# Mutating a minibinder against Pseudomonas aspartate aminotransferase

The target is aspartate aminotransferase from Pseudomonas.

Target sequence, possibly a single domain of the enzyme: MYPQADIPVVQVSLPSRQGPALQTQAGRSLAGLREQGVLVIGSGSITHNLYDLDWSAAPDRVEPWAAEFRDWIIDKLQSNDEAALHHYRTLAPHAVRAHPSDEHLLPLYFARGAGGAFSIAYQGFTMGALGMDIYRFD

Starting binder: RPIILVVRADDDDDDVTEVDASNVDWDDEEDREFRRILLEIAEKLRIPFNAKVIDKNGNVRRFRVEKDGRLRLRFRQ

Backbone model:
């Protein structure tokens, strides 16, 4: 049992049909909320394909296609290659496998648009291919 | 006093009822901050969206926010 954390939350569901560029712009337009003391979080996953999960996988098992996709995204985040990031479905290895639809990756673009310098707070996979990475944009 | 904004994929809330909340009295400071944040998001984004507000006591209220800033309370039927 954990003590209740009493921090107020506003959770917003944005239409996912707006691709990477529009999600980035949405984040940029809301960057001012951070100056008002609002913590801005994009909630998704670096890889999200429930059909390719191995529910019995060893904790350290990582599927090569999932790792290759994540590493490509990280490389473009580190080099600040926005054009490549926005065209990930055609440029990144395994993009459609990692994200059959965009909706779980798009919050990354929102958070990048709202924030600044990229860094990695945590990396990991569960069930072989479900990404658990946490990124910061300070 | 920190507030957390979480952006995520659309909710799959079916069978919801919406009622006009534009004139609801937002009595305490926290509720006024929630309203201010929702209206700023509406002004900046100019698209309709669903929002879930969780106050410091864990109470959940769900809203539909229209692109002109009008709020509707959402209830599951």
């Amino acid at each position: 049992m954990y003590p209740q954390a009493d921090i107020p939350v506003v959770q917003v569901s944005l239409p996912s049909r707006q691709g990477p560029a529009l999600q980035t712009q949405a984040g940029r337009s809301l960057a001012g909320l951070r100056e008002q003391g609002v913590l801005v979080i994009g909630s998704g996953s670096i890889t999200h394909n429930l059909y390719d999960l191995d529910w019995s996988a060893a904790p350290d098992r990582v599927e090569p296609w999932a790792a290759e996709f994540r590493d490509w995204i990280i490389d473009k985040l580190q080099s600040n290659d926005e054009a490549a990031l926005h065209h990930y479905r055609t440029l990144a290895p395994h993009a459609v496998r990692a994200h059959p639809s965009d909706e779980h990756l798009l919050p990354l673009y929102f958070a990048r648009g709202a924030g600044g310098a990229f860094s990695i707070a945590y990396q990991g996979f569960t069930m072989g291919a479900l990404g658990m990475d946490i990124y910061r944009f300070d | 006093r920190p507030i957390i904004l979480v952006v995520r994929a659309d909710d799959d809330d079916d069978d919801v009822t919406e009622v006009d909340a534009s004139n609801v009295d937002w009595d305490d400071e926290e509720d006024r901050e929630f309203r201010r944040i929702l209206l700023e998001i509406a002004e900046k984004l100019r698209i309709p969206f669903n929002a879930k507000v969780i106050d410091k006591n864990g109470n959940v209220r769900r809203f539909r926010v229209e692109k002109d800033g009008r709020l509707r309370l959402r209830f599951r039927q």

Every structure and every effect on binding described here is a model's prediction, presumably reasonable but never measured.

## Round 1: L5F, V7A, F49R and K52E

Together, L5F, V7A, F49R and K52E are strongly disfavored by the calculation. The mutant has no reliable pose, so only the old contacts can guide us.

In the template, the starting binder, L5 and V7 lie on the first strand, whose backbone hydrogen-bonds to target L39, I41 and S43. L5 packs against target V10 and V12, and V7 against L14 and F110. On the binder's third strand, F49 covers target V12 and L14, while K52 pairs with target Q11. Enlarging, shrinking and charging neighboring hydrophobic positions plausibly disrupts this packing, though no single mutation can be blamed.

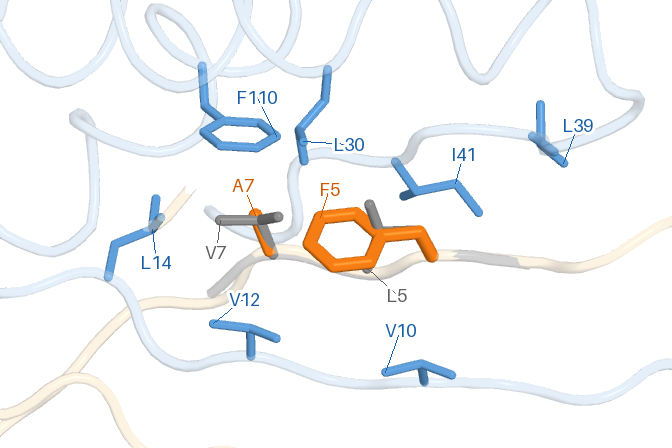
L5F and V7A near target V10, V12, L14 and F110, with old side chains in gray, new ones in orange and target residues in blue. These views use one predicted model apiece and draw its polar contacts as dashes; the description keeps to bonds found in a majority of the models.

## Round 2: A9G

The calculation is indifferent to A9G, and the template stays. Binder A9, at the end of the first strand, rests against target E103, whereas glycine only grazes L14, E103 and P107. The alanine methyl group apparently contributes little.

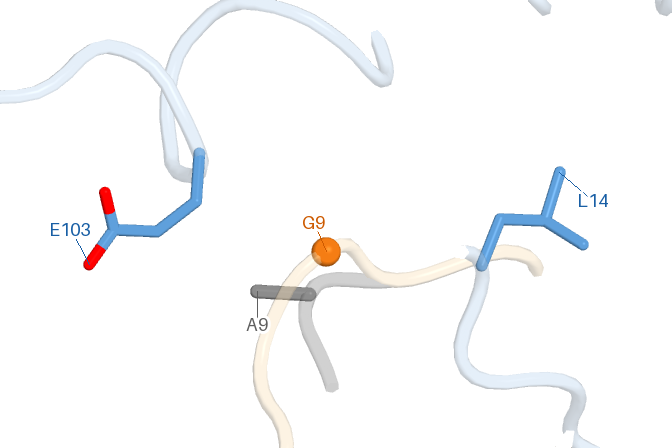
A9G beside target L14 and E103.

## Round 3: L5E, V7Q, A9L and E40D

The set L5E, V7Q, A9L and E40D is disfavored by the calculation. The pose shifts and the first strand changes partners: the backbone of binder E5 bonds to target V10 and V12 instead of L39 and I41. Binder Q7 leaves target L14 and F110 and hydrogen-bonds to Q11, while binder L9 lies against target Q11 and S13. On the binder's helix, the shorter D40 hardly reaches target L33 and Q36.

Burying polar side chains among hydrophobic ones is costly, which may explain the rearrangement. New hydrogen bonds do not guarantee a better design.

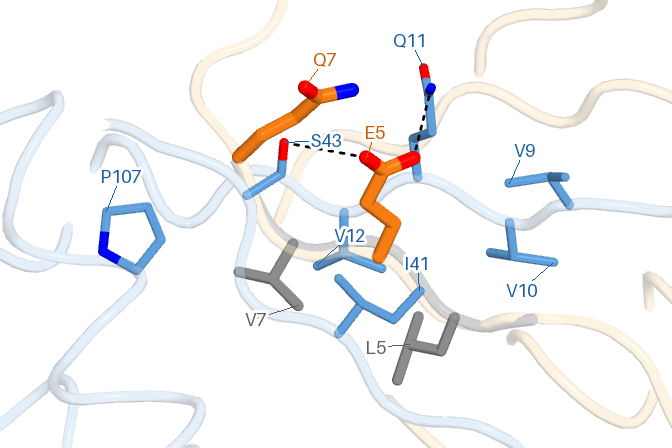
L5E and V7Q among target V10, Q11, V12, I41 and S43.

## Round 4: R8P, D10N, L38F and E40R

The calculation disfavors the combination of R8P, D10N, L38F and E40R. Proline has no backbone NH to donate, and binder P8 loses the backbone bond that R8 makes with target V12. Binder R40 still packs on target L33 but lacks the glutamate's hydrogen bond to Q36. Binder F38 gains packing on target V10, and N10 remains peripheral. Either lost bond could contribute to the result.

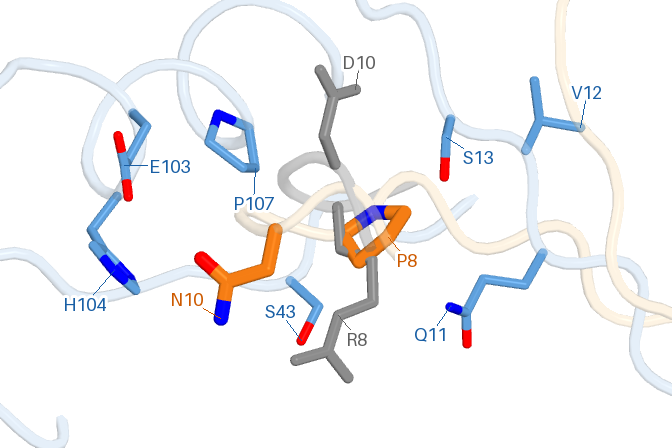
R8P and D10N near target Q11, V12, S13 and E103.

## Round 5: I3L, R8V, A51L and I54M

I3L, R8V, A51L and I54M, made together, are heavily disfavored by the calculation. Several local changes look helpful: binder L3 adds target G37 and V38, V8 adds target S13, and L51 packs on target V10 and V12.

However, binder M54 loses the backbone bond and close packing that I54 has with target V9. Binder V7 also leaves target L14, and binder E30 and F34 leave target P8. The added bulk may prevent the rest of the binder from seating properly.

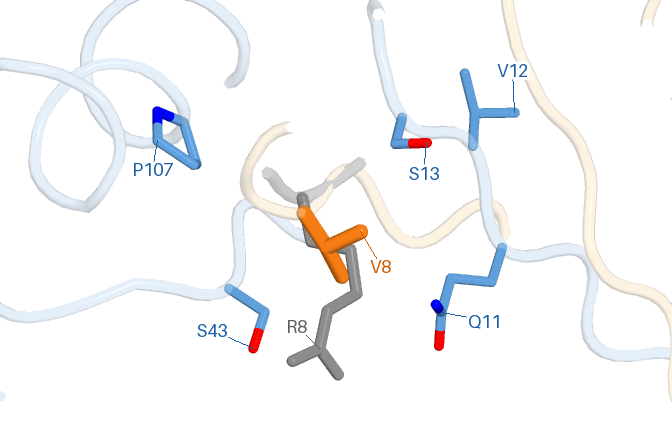
R8V beside target Q11, V12 and S13.

## Round 6: D10K

D10K makes no real difference to the calculation. Binder D10 sits in a loop, brushing target S13 through S16, and lysine only brushes S13 and E103. Even a charge reversal near a target glutamate counts for little here, probably because the contact is so loose.

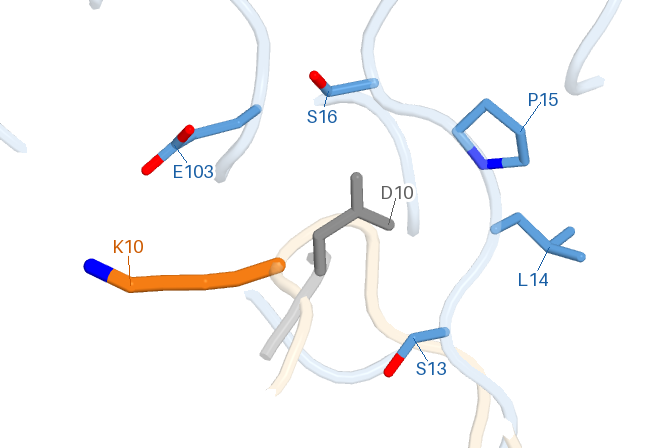
D10K near target S13, P15, S16 and E103.

## Round 7: E40M

E40M alone is disfavored by the calculation. Binder E40 both packs on target L33 and hydrogen-bonds to target Q36. Methionine keeps the packing but loses the bond. This suggests that the polar tip is useful in this template, and that a hydrophobic neighbor is not reason enough to remove it.

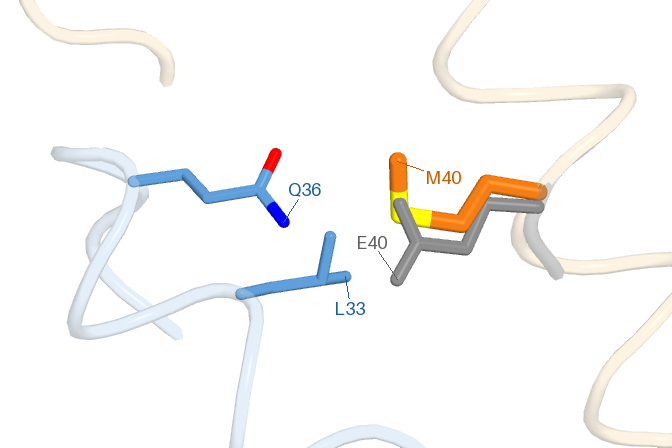
E40M next to target L33 and Q36.

## Round 8: K52E

With K52E, the calculation's verdict is essentially unchanged. Binder position 52 keeps its backbone bond to target Q11 and trades side-chain packing for another hydrogen bond to it. Since K52E is tolerated alone, the other mutations become the likelier cause of the result in round 1.

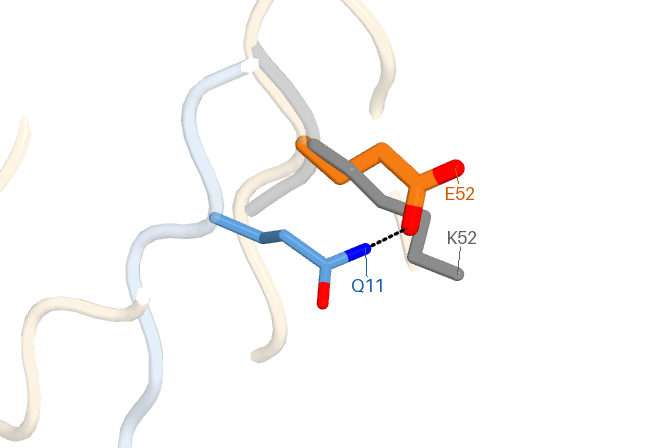
K52E beside target Q11.

## Round 9: K52Q

K52Q is neither favored nor disfavored by the calculation. Like lysine, glutamine packs on target Q11 and keeps the backbone bond. Positive, negative and neutral side chains fare alike, so the binder's backbone probably does the work here.

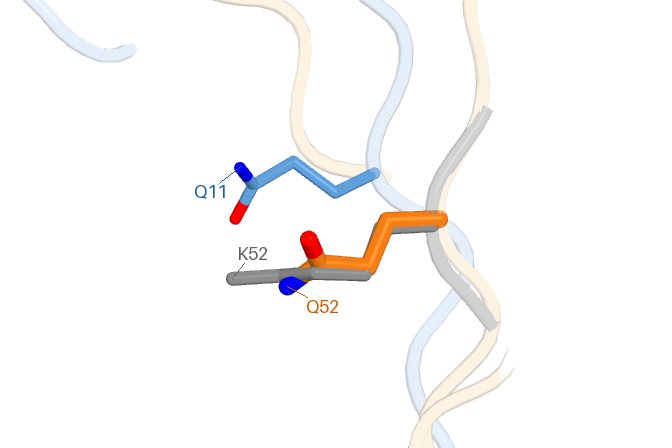
K52Q beside target Q11.

## Round 10: A9F

A9F is favored by the calculation, and the mutant becomes the template. Where alanine meets only target E103, the phenyl ring packs against L14, Q23, E103, L106, P107 and F110. Nearby, binder V7 gains target V12, and binder D10 forms hydrogen bonds with target S13 and the backbone of L14.

The ring seems to fill a largely hydrophobic pocket that alanine leaves empty. That also fits round 2: removing a methyl group costs little when it was hardly using the site.

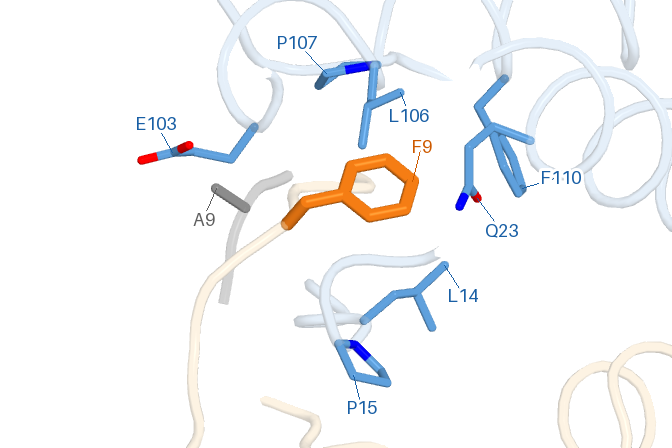
A9F among target L14, Q23, E103, L106, P107 and F110.

## Round 11: D55R

The calculation rates D55R about level with the template, so it is not kept. Binder D55, on the third strand, skims target P8, and arginine finds no stable partner. Binder V53 and K56 gain packing on target V10 and P8, while binder D10 loses its bond to target S13, with no evident net effect.

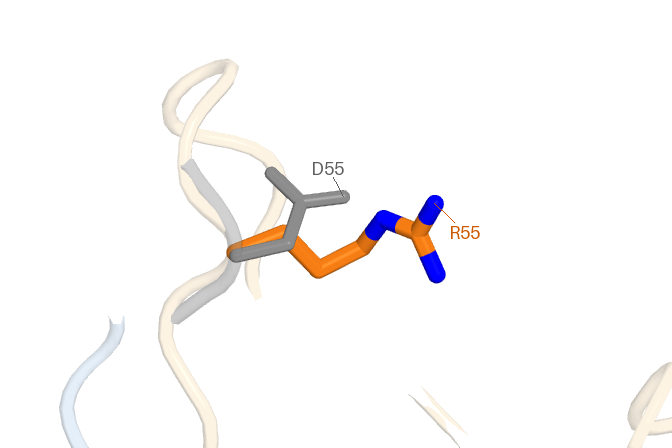
D55R, with no target residue close enough to draw.

## Round 12: I4F, E30W, L38A and K52Q

As a group, I4F, E30W, L38A and K52Q are disfavored by the calculation. Binder F4 keeps the isoleucine's contacts and adds target V9. W30 packs on target P8 as E30 does, and Q52 stays on target Q11.

Binder A38 loses the leucine's light touch on target V10 and V12, and binder F34 comes off target P8. Poorer seating of the helix is possible, but the contacts give no clear explanation.

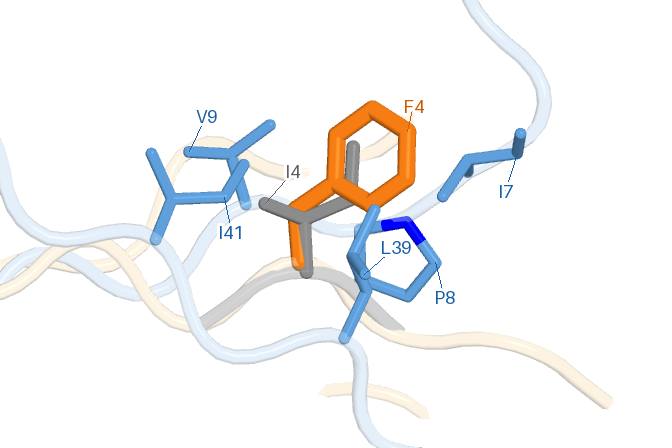
I4F near target I7, P8, V9, L39 and I41.

## Round 13: I3V, F9L, E40A and I54L

The calculation strongly disfavors I3V, F9L, E40A and I54L in combination. Binder L9 touches target S16, E103, L106 and P107 but gives up L14, Q23 and F110. Binder A40 loses both target L33 and Q36, and the unchanged binder I4 loses target L39 and I41.

Binder V3 and L54 keep their backbone pairing. The damage may therefore come from thinner packing in several places, and cannot be assigned to F9L alone.

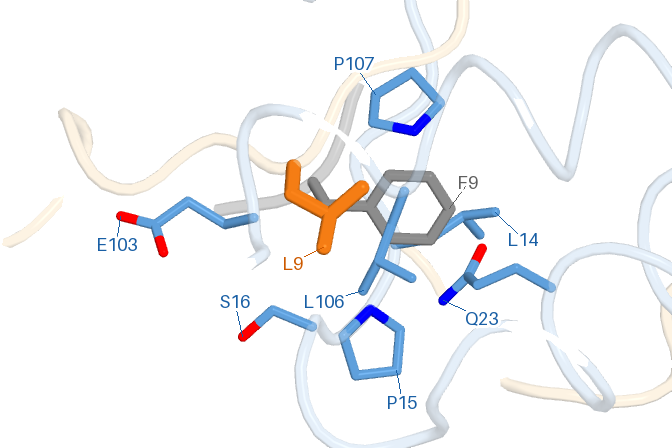
F9L near target L14, S16, Q23, E103, L106 and P107.

## Round 14: I3Y, I4R, R8E and D11E

I3Y, I4R, R8E and D11E leave the calculation about where it was, and the template is unchanged. Binder Y3 adds packing on target V38. R4 keeps the backbone bonds to target P8 and V10 and packs on V9 and L39. Binder E8 gains a hydrogen bond to target S43 but loses the backbone bond to L14, while E11 has no lasting contact.

Binder F9 also slips off target L14 and Q23, so gains and losses may cancel. The strand can evidently accept charge at positions 4 and 8.

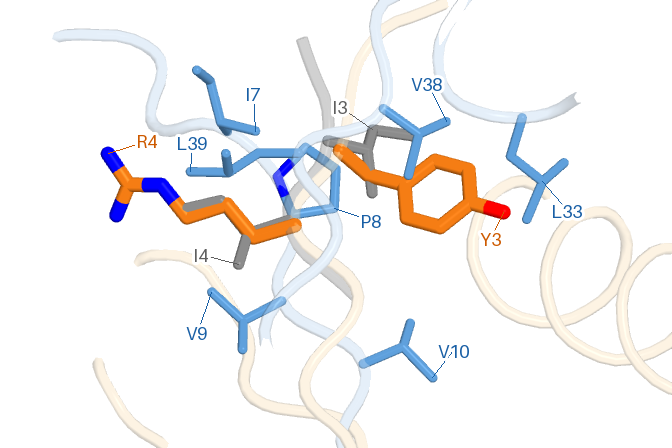
I4R and I3Y near target I7, P8, V9, V38 and L39.

## Round 15: F9N, K52Q, I54L and K56N

F9N, K52Q, I54L and K56N are together sharply disfavored by the calculation. Of the pocket contacts, binder N9 keeps only target E103. Binder R8 and D10 also lose their bonds to target L14 and S13.

Binder Q52 and L54 remain paired with the target, and N56 gains packing on target D6. A small polar amide in a hydrophobic pocket is the leading suspect, although it is not tested alone.

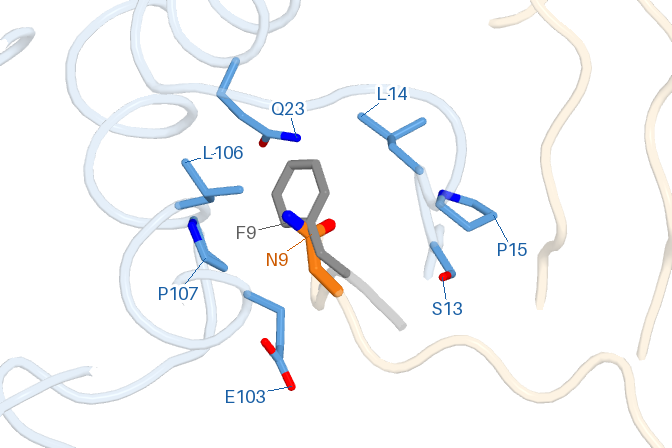
F9N near target L14, Q23, E103, L106 and P107.

## Round 16: R1Q, P2R, I4R and R62E

The set R1Q, P2R, I4R and R62E is favored by the calculation, and all four mutations enter the template. Binder position 1 moves from target P8 to L39. Where P2 makes only glancing contact, R2 hydrogen-bonds to the backbones of target Q36 and G37, and binder I3 also gains a backbone bond to G37.

Binder R4 preserves the isoleucine's backbone bonds and its packing on target I7, L39 and I41, presumably using arginine's long aliphatic stem. Position 62, on the fourth strand, has no steady contact before or after. Longer backbone pairing at the binder's N-terminus is an attractive explanation, but the credit belongs to the whole set.

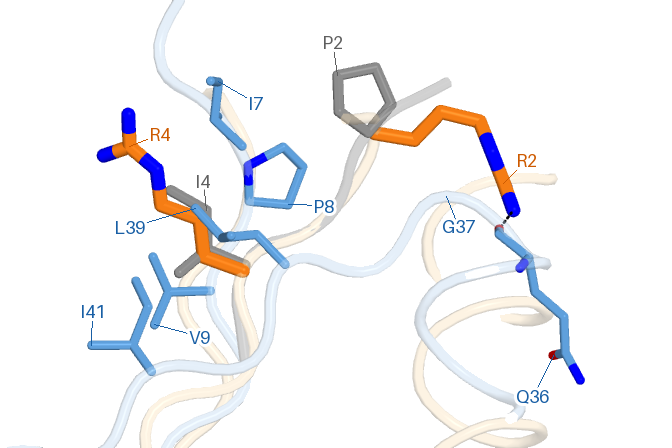
I4R and P2R near target I7, Q36, G37, L39 and I41.

## Round 17: L5F, P48T, A51T and V53A

L5F with P48T, A51T and V53A is strongly disfavored by the calculation. In the template, binder L5 packs among target V10, V12 and V40. F5 lies against target P8 instead, and its backbone pairs with G37 and L39 rather than L39 and I41, suggesting that the strand has slid.

The other mutations alter only faint contacts, with target P15 and V9 through V12. As in round 1, phenylalanine may be too bulky for the leucine's site, though changes to the binder's own fold could also matter.

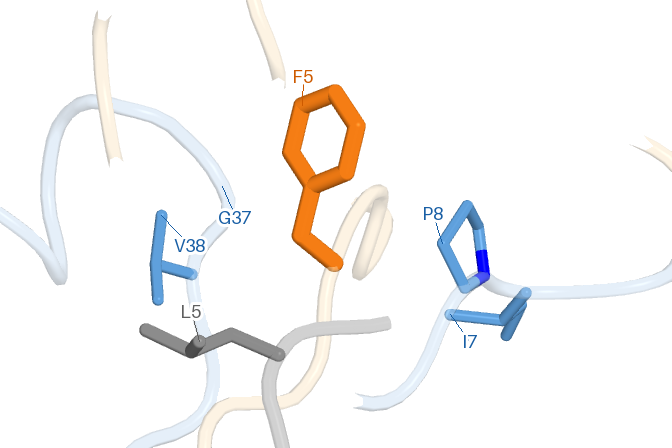
L5F near target I7, P8, G37 and V38, with the old binder laid onto the new pose.

## Round 18: Q1G, L5M, F9I and E40K

The calculation disfavors Q1G, L5M, F9I and E40K by a wide margin. Binder G1 loses close packing on target L39, and binder R2 and I3 lose their bonds to target Q36 and G37, respectively. M5 keeps its backbone pairing but exchanges target V10 and V40 for F110. I9 gives up target Q23 and F110, while K40 still packs on target L33. Loosening at both ends of the strand may add up.

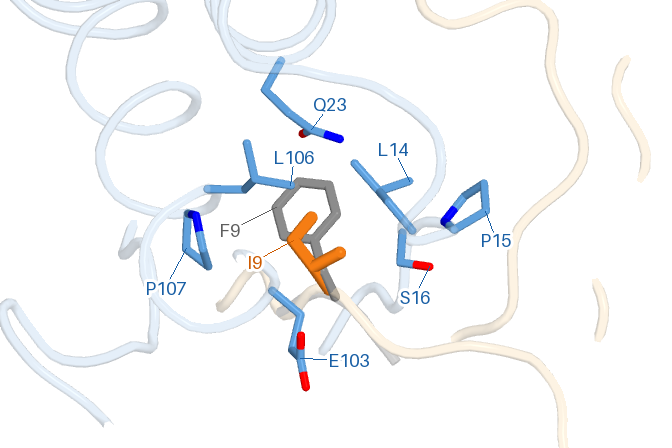
F9I near target L14, S16, Q23, E103, L106 and P107.

## Round 19: Q1E, F9V, K44Q and K52E

The calculation shows no clear preference between the template and the mutant with Q1E, F9V, K44Q and K52E, so the template stays. Binder E1 keeps target L39, Q44 keeps target S29 and L30, and E52 keeps its backbone bond to target Q11.

Valine at binder position 9 retains target S16, E103, L106 and P107 but loses L14, Q23 and F110. Binder L45 and F49 also leave target L14. The contacts do not explain why this is tolerated. The other mutations may compensate, and the result cautions against blaming the losses in rounds 13 and 18 simply on a smaller residue 9.

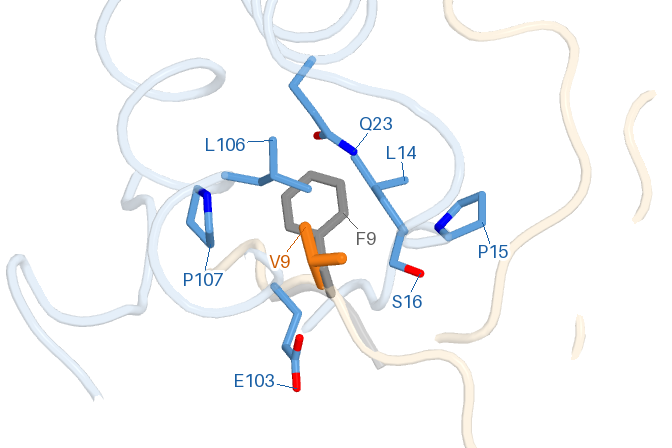
F9V near target L14, S16, Q23, E103, L106 and P107.

## The best design

The best design is the template from round 16, carrying R1Q, P2R, I4R, A9F and R62E. It is favored over the starting binder by the calculation, and its interface is predicted with confidence.

Final sequence: QRIRLVVRFDDDDDDVTEVDASNVDWDDEEDREFRRILLEIAEKLRIPFNAKVIDKNGNVREFRVEKDGRLRLRFRQ

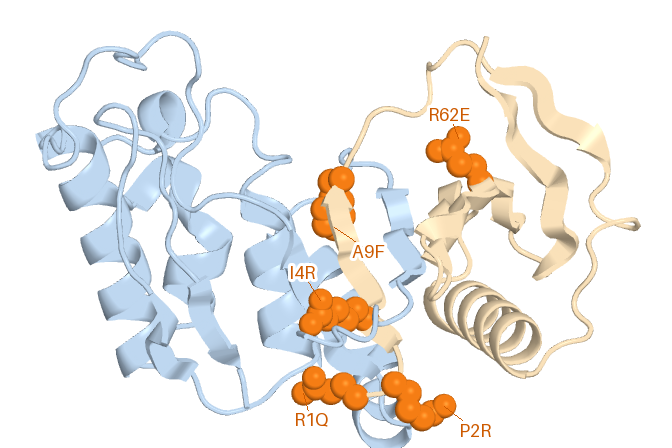
The whole final complex, with the target in pale blue, the binder in pale orange and side chains that differ from the start as orange spheres.

## What this target wants from a binder

The predictions favor a binder that completes the target's sheet. Binder residues 2 to 10 pair through their backbone with target P8 to L14 on one side and G37 to S43 on the other. Binder N50, K52 and I54 add pairing with target S13, Q11 and V9.

Along the first strand, the predictions favor keeping aliphatic L5 and V7 against target V10, V12, V40, L14 and F110. Every set that changes either fares worse, although neither is mutated alone. Phenylalanine at binder position 9, in the pocket around target L14, L106, P107 and F110, is the only gain shown in isolation, though valine is tolerated there in one combination.

Binder F34, I41, L45 and F49 supply further hydrophobic cover, over target P8, V10, V12, L14, A26 and L30. Glutamate is preferred to methionine at binder position 40, even though its bond to target Q36 is absent from the final model. Glutamine at position 1 and arginine at 2 and 4 are favored as part of a set, while positions 10, 52 and 55 tolerate charge reversal.

The features to avoid, judging mostly from combined mutations, are proline within the paired strand, polar side chains at binder positions 5, 7 and 9, an aromatic ring at 5, and any change that pulls the strands out of register.